Fitting an antibody to a restriction endonuclease

The binder covers a patch on a type II restriction endonuclease from Morganella morganii. The patch includes a polar loop, strands bearing tyrosines and an arginine, and a second loop leading into a helix.

Target sequence: MRDALKLSSACIKSLSAVEAVPDRSNQHELNGVAQLRDILGNDKKSFVVNFSIRGKDGYTQSNVTWYDARKEHPTRTEYRLYFRTNDVMSQAKEGSTLIFGLDSKNNFWAELII

The binder is an antibody Fv, which starts as: VH: EVQLVQSGAEVKKPGASVKVSCKASGYTYPRIEYYWVRQAPGQGLEWIGEIDIIMDEINFNEKFKSRATLTVDTSTSTAYLELSSLRSEDTAVYYCARLGPLFYWGQGTLVTVSS VL: DIQMTQSPSSLSASVGDRVTITCKASQNIYYNLAWFQQKPGKAPKGLIRSSSKRLSGVPSRFSGSGSGTDFTLTISSLQPEDFATYYCQQGYAFPWTFGQGTKVEIK

Predicted complex (target, then binder):
């Protein structure tokens, strides 16, 4: 029996149309993720994330870039996750739920609920 | 509103290098990825590679990886493709592009490689 | 590499005709397909992204459909200005690849 995926420091996000099906190239760009600042910090960074679909075995790995899209603004920040599409995220639709967080071994996960 | 303006046509001998520029204007901020494509006379489109400033990544078609260099000067919003060890088969129109809500293509730069 | 195969390689049609161009990917690319138009001596122009999303300023007679491996560009009523070569391009995985093109000629 496969263990249930348990995530700490989770960010739960409902995908907008453009986040699910990007206007740009093959990249997804997610906003509304500011609560991840508690685990990712303030500096730009890139890291590996395990992408999965709830109810399906397996995962795919992609590099994800965390950055402040308004870094030059004197009082405002807008942190985003930016990454290329993959088998999981190419199945996303407007209104799909994405759960982003850490497992018990501090591995990053993005779990898509279709 | 957004324009990509490329440098002018070039004539080169085999073995030389060429550097094509692509200046972007009309953007409100400098978050830019550049996409390079070429088209030999009478032929289809061939992807060369891309440079993504946010991810700090450069990705190449394997065919060009050993001879191509992609750079961006963010202070001038200008992307560059440099292709070395030119052969007659490299004769083509070279395009820069940025793909987004509107597909933005430069006007093309004809590079002719002949003895 | 993901191979993109267009059909037909060329076609001739009259003004007002419905024109259909197909594009087949060698593996599942989901909806990650774009269509471009290129007129002689000009840079390509984007028509469709994400299989079916028409770009701003593109006439409504252009439509795209399909997902997975099989995709279609349709021009519902061909106009004189639609004489061009059309390309599909997958944006799912590097290297990004184009179909070989479909030349549309007006009778």
């Amino acid at each position: 029996m496969r263990d249930a995926l348990k995530l700490s420091s989770a960010c739960i996000k409902s995908l907008s149309a453009v986040e699910a099906v990007p206007d740009r190239s093959n990249q997804h760009e997610l906003n509304g993720v500011a609560q991840l600042r508690d685990i990712l910090g303030n500096d730009k960074k890139s890291f590996v994330v395990n992408f999965s679909i709830r109810g399906k075995d397996g995962y795919t790995q992609s590099n994800v870039t965390w950055y402040d899209a308004r870094k030059e603004h004197p009082t405002r920040t807008e942190y985003r996750l930016y990454f290329r599409t993959n088998d999981v995220m190419s199945q996303a639709k407007e209104g799909s739920t994405l759960i982003f967080g850490l497992d018990s071994k501090n591995n990053f996960w993005a779990e898509l609920i279709i | 509103e957004v324009q990509l303006v490329q440098s002018g046509a070039e004539v080169k001998k085999p073995g030389a290098s060429v550097k094509v520029s692509c200046k972007a204007s009309g953007y409100t901020y400098p978050r830019i990825e550049y996409y390079w494509v070429r088209q030999a006379p009478g032929q289809g489109l061939e992807w060369i590679g891309e440079i993504d400033i946010i991810m700090d990544e450069i990705n190449f078609n394997e065919k060009f990886k050993s001879r191509a260099t992609l750079t961006v000067d963010t202070s001038t919003s200008t992307a560059y493709l440099e292709l070395s060890s030119l052969r007659s088969e490299d004769t083509a129109v070279y395009y820069c592009a940025r793909l987004g809500p509107l597909f933005y293509w430069g006007q093309g730069t004809l590079v002719t490689v002949s003895s | 590499d993901i191979q993109m195969t267009q059909s037909p390689s060329s076609l001739s049609a009259s003004v007002g005709d419905r024109v259909t161009i197909t594009c087949k990917a060698s593996q599942n690319i989901y909806y990650n397909l774009a269509w471009f138009q290129q007129k002689p001596g000009k840079a390509p122009k984007g028509l469709i992204r994400s299989s079916s999303k028409r770009l701003s300023g593109v006439p409504s007679r252009f439509s795209g459909s399909g997902s997975g491996t099989d995709f279609t560009l349709t021009i519902s009523s061909l106009q004189p200005e639609d004489f061009a070569t059309y390309y599909c391009q997958q944006g799912y995985a590097f290297p990004w690849t184009f179909g070989q093109g479909t030349k549309v000629e007006i009778k």

Nothing here is measured: all structures and outcomes are computed predictions. Numbering runs sequentially along each chain and follows no antibody convention. Binder residues are labelled heavy or light, and unlabelled residues belong to the target.

Initially, the second heavy loop covers Tyr82 and forms salt bridges with Lys44 and Arg84, while the light chain meets Ala20 to Asn26 and the surface around Asp87. Each design is built on the running best and compared with it, and only improvements are carried forward.

For the design with tryptophan in place of heavy Glu50 and arginine in place of light Tyr30, we'd expect far weaker binding than at the start. The glutamate pairs with Arg84, and the tyrosine hydrogen-bonds to Asp87 while lying against Ser90 and Gln91. The variant cannot be placed reliably, and either loss could be responsible.

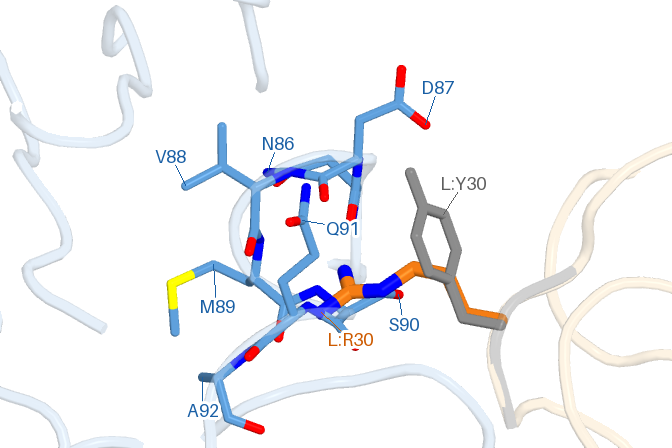
Arginine in place of light Tyr30, overlaid on the earlier pose near Asp87, Ser90 and Gln91, with the old side chain gray, the new orange and target residues blue. Each close-up shows one of several predicted models, with close polar atoms joined by dashes; only those that persist from model to model count as bonds in the text.

The predicted outcome of isoleucine in place of heavy Met55 and phenylalanine in place of light Trp96 is a loss. Methionine stretches across Tyr82, Phe83 and Arg84, whereas the shorter, branched isoleucine meets Thr65 and Tyr82. The smaller light ring keeps Asn26 but leaves Ser25, and heavy Asp52 stops resting against Tyr82. Thinner packing may explain the decline.

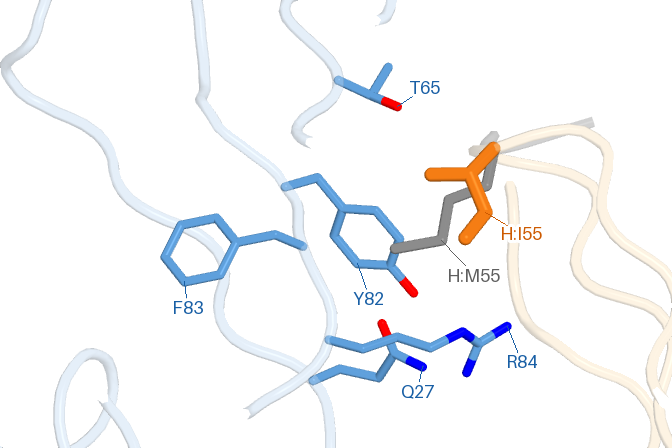
Isoleucine in place of heavy Met55, with Thr65, Tyr82, Phe83 and Arg84.

Tyrosine in place of heavy Ile32, with phenylalanine in place of light Trp96: probably a better binder, by prediction. The isoleucine has no lasting contact, but tyrosine reaches Arg24, Glu29 and Tyr82 and hydrogen-bonds to Glu29 and Tyr67. Heavy Tyr35 gains a hydrogen bond to Ser25, while the phenylalanine again touches only Asn26. The added contacts plausibly help, although neither mutation is tested alone. Both enter the running best.

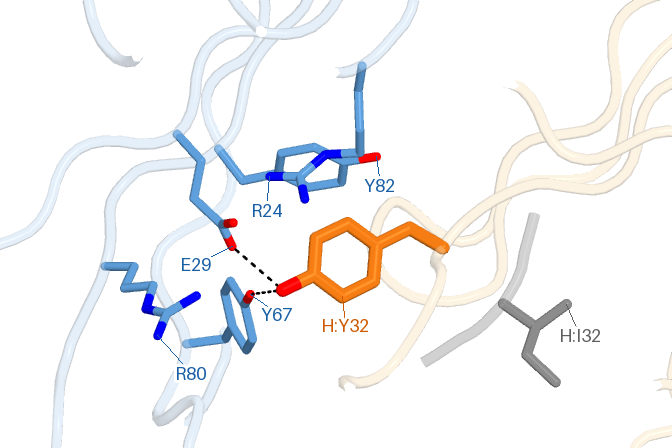
Tyrosine in place of heavy Ile32, with Arg24, Glu29, Tyr67 and Tyr82.

With phenylalanine in place of heavy Tyr32 and arginine in place of light Ser50, the binder is expected to bind far less tightly. Phenylalanine lacks the hydroxyl for bonding to Glu29 and Tyr67. The serine only grazes Val21 and Pro22, where a long, charged arginine may fit poorly, but there is no dependable structure to confirm this.

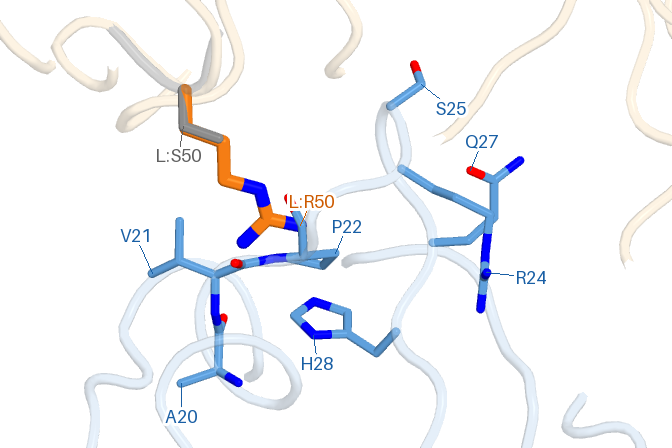
Arginine in place of light Ser50, overlaid on the earlier pose near Val21 and Pro22.

It would seem that asparagine in place of heavy Asp52 and arginine in place of light Tyr30 leave predicted affinity much lower. The first removes the charge from a hydrogen-bond partner of Tyr82, and the second removes the ring lying on Asp87. The new contacts are uncertain. Both designs with this arginine fare badly, suggesting that opposite charge alone does not satisfy the surface around Asp87.

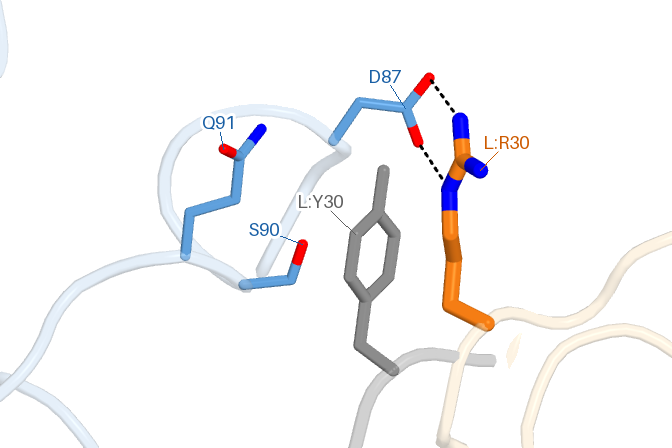
Arginine in place of light Tyr30, with Asp87, Ser90 and Gln91.

For methionine in place of heavy Asp52 and glutamate in place of heavy Asp56, we'd expect binding far weaker than the running best's. Glutamate preserves the Lys44 salt bridge. Methionine gives up the aspartate's hydrogen bond and packing with Tyr82 and leans on Arg84, while heavy Tyr32 loses Glu29 and Tyr82. Uncovering Tyr82 is a plausible cause.

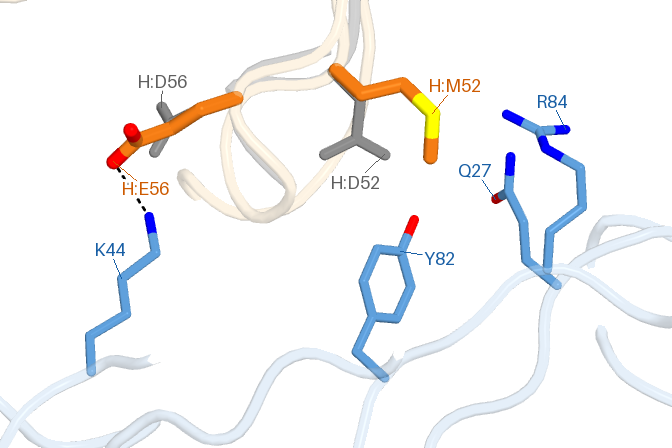
Methionine in place of heavy Asp52 and glutamate in place of heavy Asp56, with Lys44, Tyr82 and Arg84.

The modelled outcome of tyrosine in place of heavy Asp56 and leucine in place of heavy Pro101 is poorer engagement. Leucine sits against Asp23, which proline only brushes, but the neutral tyrosine forfeits the Lys44 salt bridge and finds no steady partner. Hydrogen bonds from heavy Tyr35 to Ser25 and light Tyr30 to Asp87 also disappear. These polar losses apparently outweigh the extra packing.

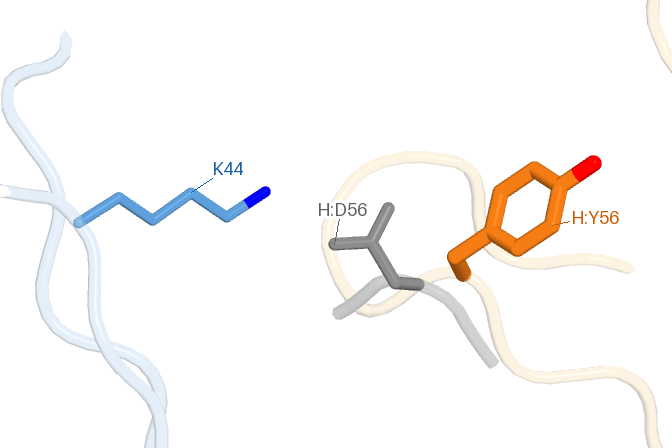
Tyrosine in place of heavy Asp56, with Lys44.

Phenylalanine in place of heavy Ile53, with arginine in place of light Tyr92: a much worse binder is predicted. The isoleucine merely skirts Lys44, but the tyrosine covers Thr85 and Asn86 and hydrogen-bonds to Asp87's backbone and side chain. No trustworthy pose emerges, so either the lost ring or the added heavy-chain bulk could be at fault.

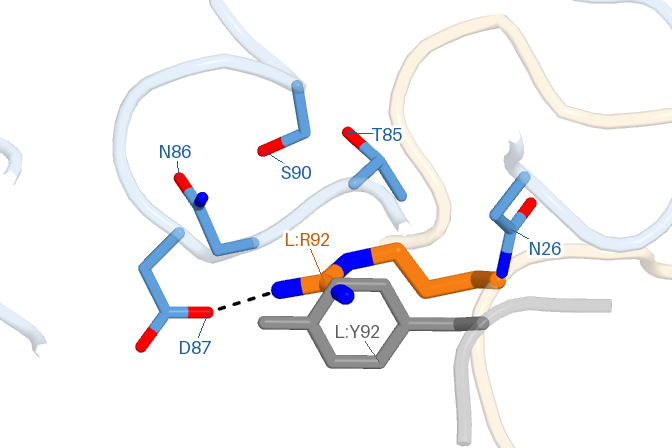
Arginine in place of light Tyr92, with Thr85, Asn86 and Asp87.

With threonine in place of heavy Gly100 and leucine in place of heavy Pro101, the binder is expected to bind about as tightly. The old residues hardly reach Asp23, and the new ones make no stable contact, suggesting that this loop contributes little. Light Tyr92 loses a hydrogen bond to Asp87 without evident cost.

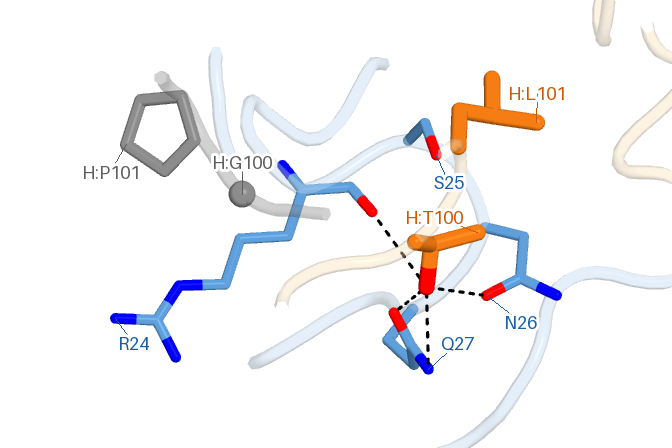
Threonine in place of heavy Gly100 and leucine in place of heavy Pro101 near Arg24 to Gln27, with the old binder overlaid on the new pose.

It would seem that phenylalanine in place of light Lys53 and alanine in place of light Tyr92 leave computed affinity far lower. The lysine rests on Val21, and alanine is too small to reproduce the tyrosine's contacts from Thr85 to Asp87. The variant's placement is unresolved, but another large loss on replacing this tyrosine hints that it matters.

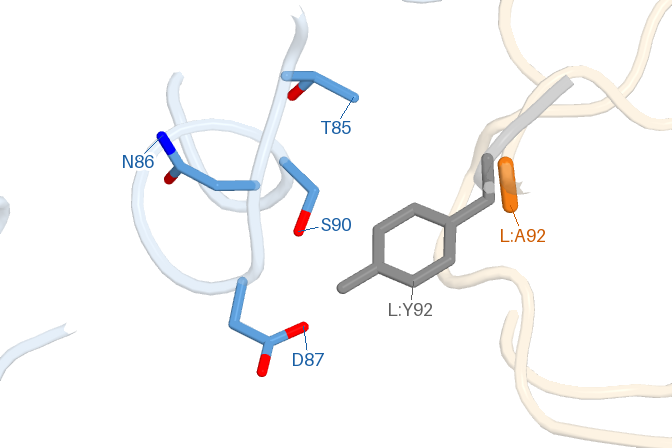
Alanine in place of light Tyr92, with Thr85, Asn86 and Asp87.

For phenylalanine in place of heavy Asp52 and histidine in place of heavy Pro101, we'd expect binding on par with the running best's. Unlike the earlier methionine, phenylalanine stays against Tyr82, so packing there may matter more than the aspartate's hydrogen bond. Histidine settles on Asp23, heavy Glu33 bonds to Gln27, and heavy Met55 gains Thr65 and Tyr67. These gains may offset heavy Tyr32 losing Arg24 and Glu29.

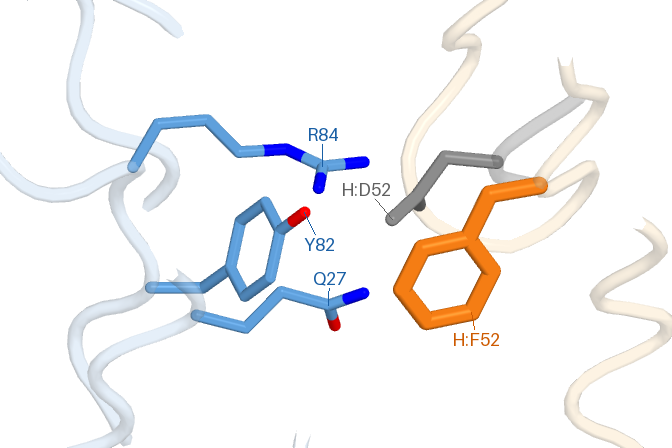
Phenylalanine in place of heavy Asp52, with Gln27, Tyr82 and Arg84.

The predicted outcome of aspartate in place of light Tyr30 and leucine in place of light Gly91 is a large loss. Aspartate keeps none of the tyrosine's contacts and may be repelled by Asp87. Where glycine skims Ser25 and Asn26, leucine adds bulk yet only skims Ser25. Heavy Tyr32 loses Arg24 and Glu29, and new heavy-chain hydrogen bonds to Gln27 and Lys44 evidently fail to compensate.

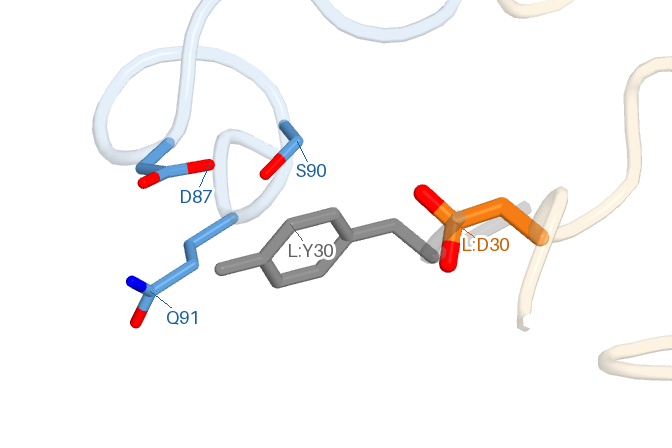
Aspartate in place of light Tyr30, with Asp87, Ser90 and Gln91.

Valine in place of heavy Tyr32, with histidine in place of heavy Tyr35: probably a neutral change in modelled binding. Both positions lose their contacts, including hydrogen bonds to Glu29, Tyr67 and Ser25. A new salt bridge from heavy Glu33 to Arg24 may compensate. Heavy Tyr32 thus looks dispensable, despite having arrived in an improved design.

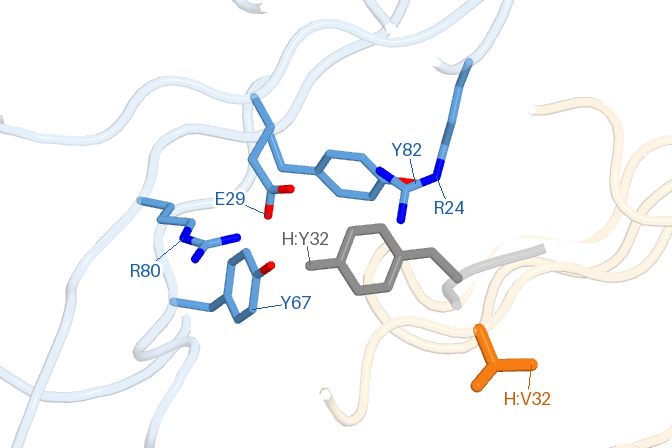
Valine in place of heavy Tyr32, with Arg24, Glu29, Tyr67 and Tyr82.

With isoleucine in place of light Tyr31 and glutamate in place of light Arg49, the binder is expected to bind less tightly. Isoleucine keeps Val21 but loses Ser90 and the hydrogen bond to Ala20's backbone. The framework arginine bonds to Pro22's backbone and pairs with Asp23. Glutamate bonds to Arg24's backbone instead and puts like charges together at Asp23, which probably hurts even though light Lys53 takes over the salt bridge. Light Tyr30 also loses its bond to Asp87.

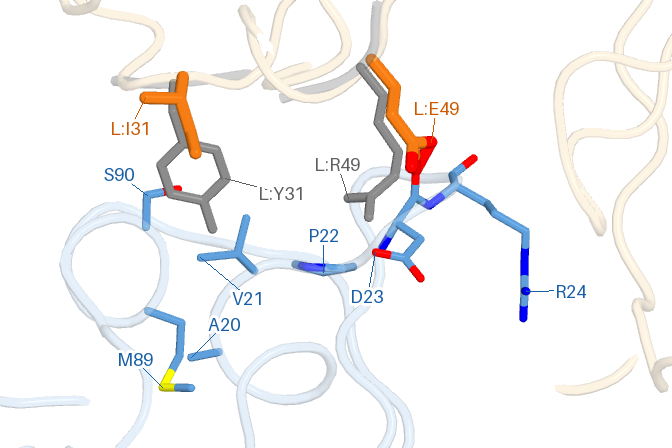
Isoleucine in place of light Tyr31 and glutamate in place of light Arg49, with Ala20 to Arg24 and Ser90.

It would seem that tyrosine in place of light Asn32 and serine in place of light Gly91 leave predicted affinity higher. Tyrosine trades the asparagine's hydrogen bond to Ser90 for one to Thr85, and lies against Asn26 and Thr85. Serine nestles against Ser25, bonds to that residue's backbone, and bonds to Asn26 through its own. Heavy Glu33 gains a hydrogen bond to Ser25, and light Tyr92 one to Asn26. This firmer grip on the polar loop appears to outweigh packing lost at Asn86, Ser90 and Gln91. Both mutations join the running best.

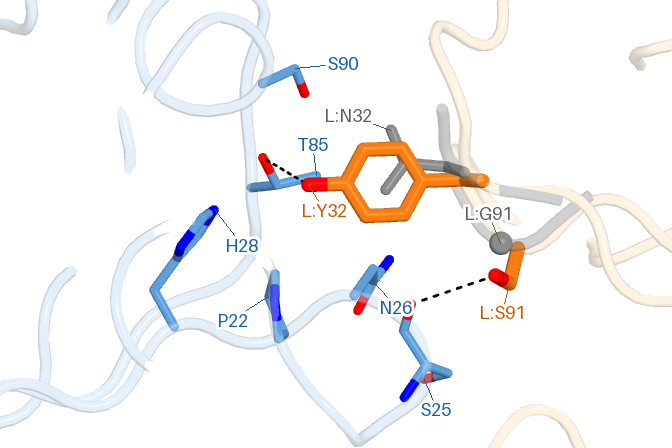
Tyrosine in place of light Asn32 and serine in place of light Gly91, with Ser25, Asn26, Thr85 and Ser90.

For isoleucine in place of heavy Met55 and lysine in place of heavy Pro101, we'd expect weaker binding than the running best's. Lysine gains packing and a backbone hydrogen bond at Asp23, where proline now has no steady contact. However, isoleucine again trades Phe83 and Arg84 for Thr65. Light Arg49 stops resting on Asp23, and the bonds from heavy Glu33 to Ser25 and light Ser91 to Asn26 vanish. Both designs with this isoleucine decline, suggesting that methionine's reach is useful.

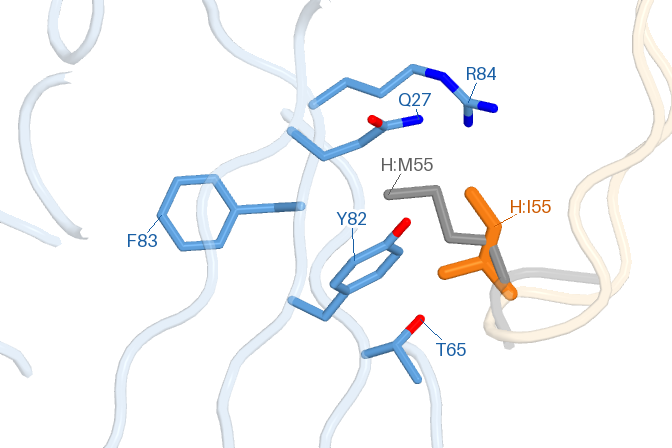
Isoleucine in place of heavy Met55, beside Thr65 and Tyr82 to Arg84.

The best design overall carries tyrosine in place of heavy Ile32, tyrosine in place of light Asn32, serine in place of light Gly91 and phenylalanine in place of light Trp96. It is predicted to bind better than the start, with moderate confidence in its interface. In this complex, heavy Tyr32 retains only its Arg24 contact, and light Phe96 lies against Ser25.

Final sequence: VH: EVQLVQSGAEVKKPGASVKVSCKASGYTYPRYEYYWVRQAPGQGLEWIGEIDIIMDEINFNEKFKSRATLTVDTSTSTAYLELSSLRSEDTAVYYCARLGPLFYWGQGTLVTVSS VL: DIQMTQSPSSLSASVGDRVTITCKASQNIYYYLAWFQQKPGKAPKGLIRSSSKRLSGVPSRFSGSGSGTDFTLTISSLQPEDFATYYCQQSYAFPFTFGQGTKVEIK

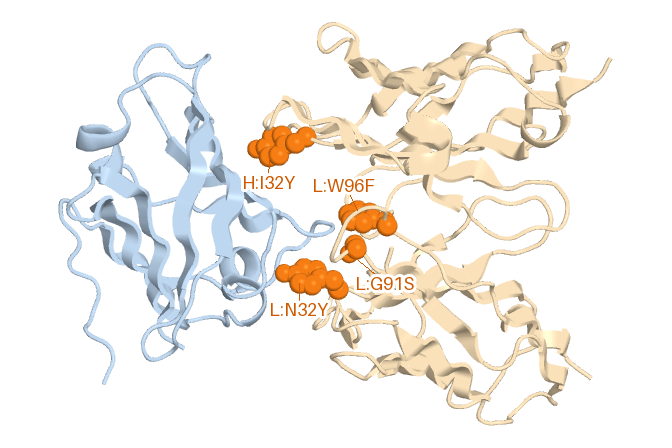
The whole final complex, with the target pale blue, the binder pale orange and side chains that differ from the start as orange spheres.

Because the mutations come in pairs, preferences at single positions remain inferences. On the light chain, the predictions favor tyrosines at 30, 32 and 92, whose rings and hydroxyls suit the surface from Thr85 to Ser90. They also favor a small polar residue at light 91 beside Ser25 and Asn26, with light Tyr31 and light Arg49 along Ala20 to Asp23. On the heavy chain, they favor acids at 50 and 56 facing Arg84 and Lys44, a long, flexible methionine at 55, and a side chain at 52 that stays against Tyr82. Heavy 32, 35, 100 and 101 appear more tolerant. The predictions argue against charged replacements for light Tyr30 or light Tyr92, shrinking the latter, adding bulk at light 50 or 91, and placing an acid beside Asp23.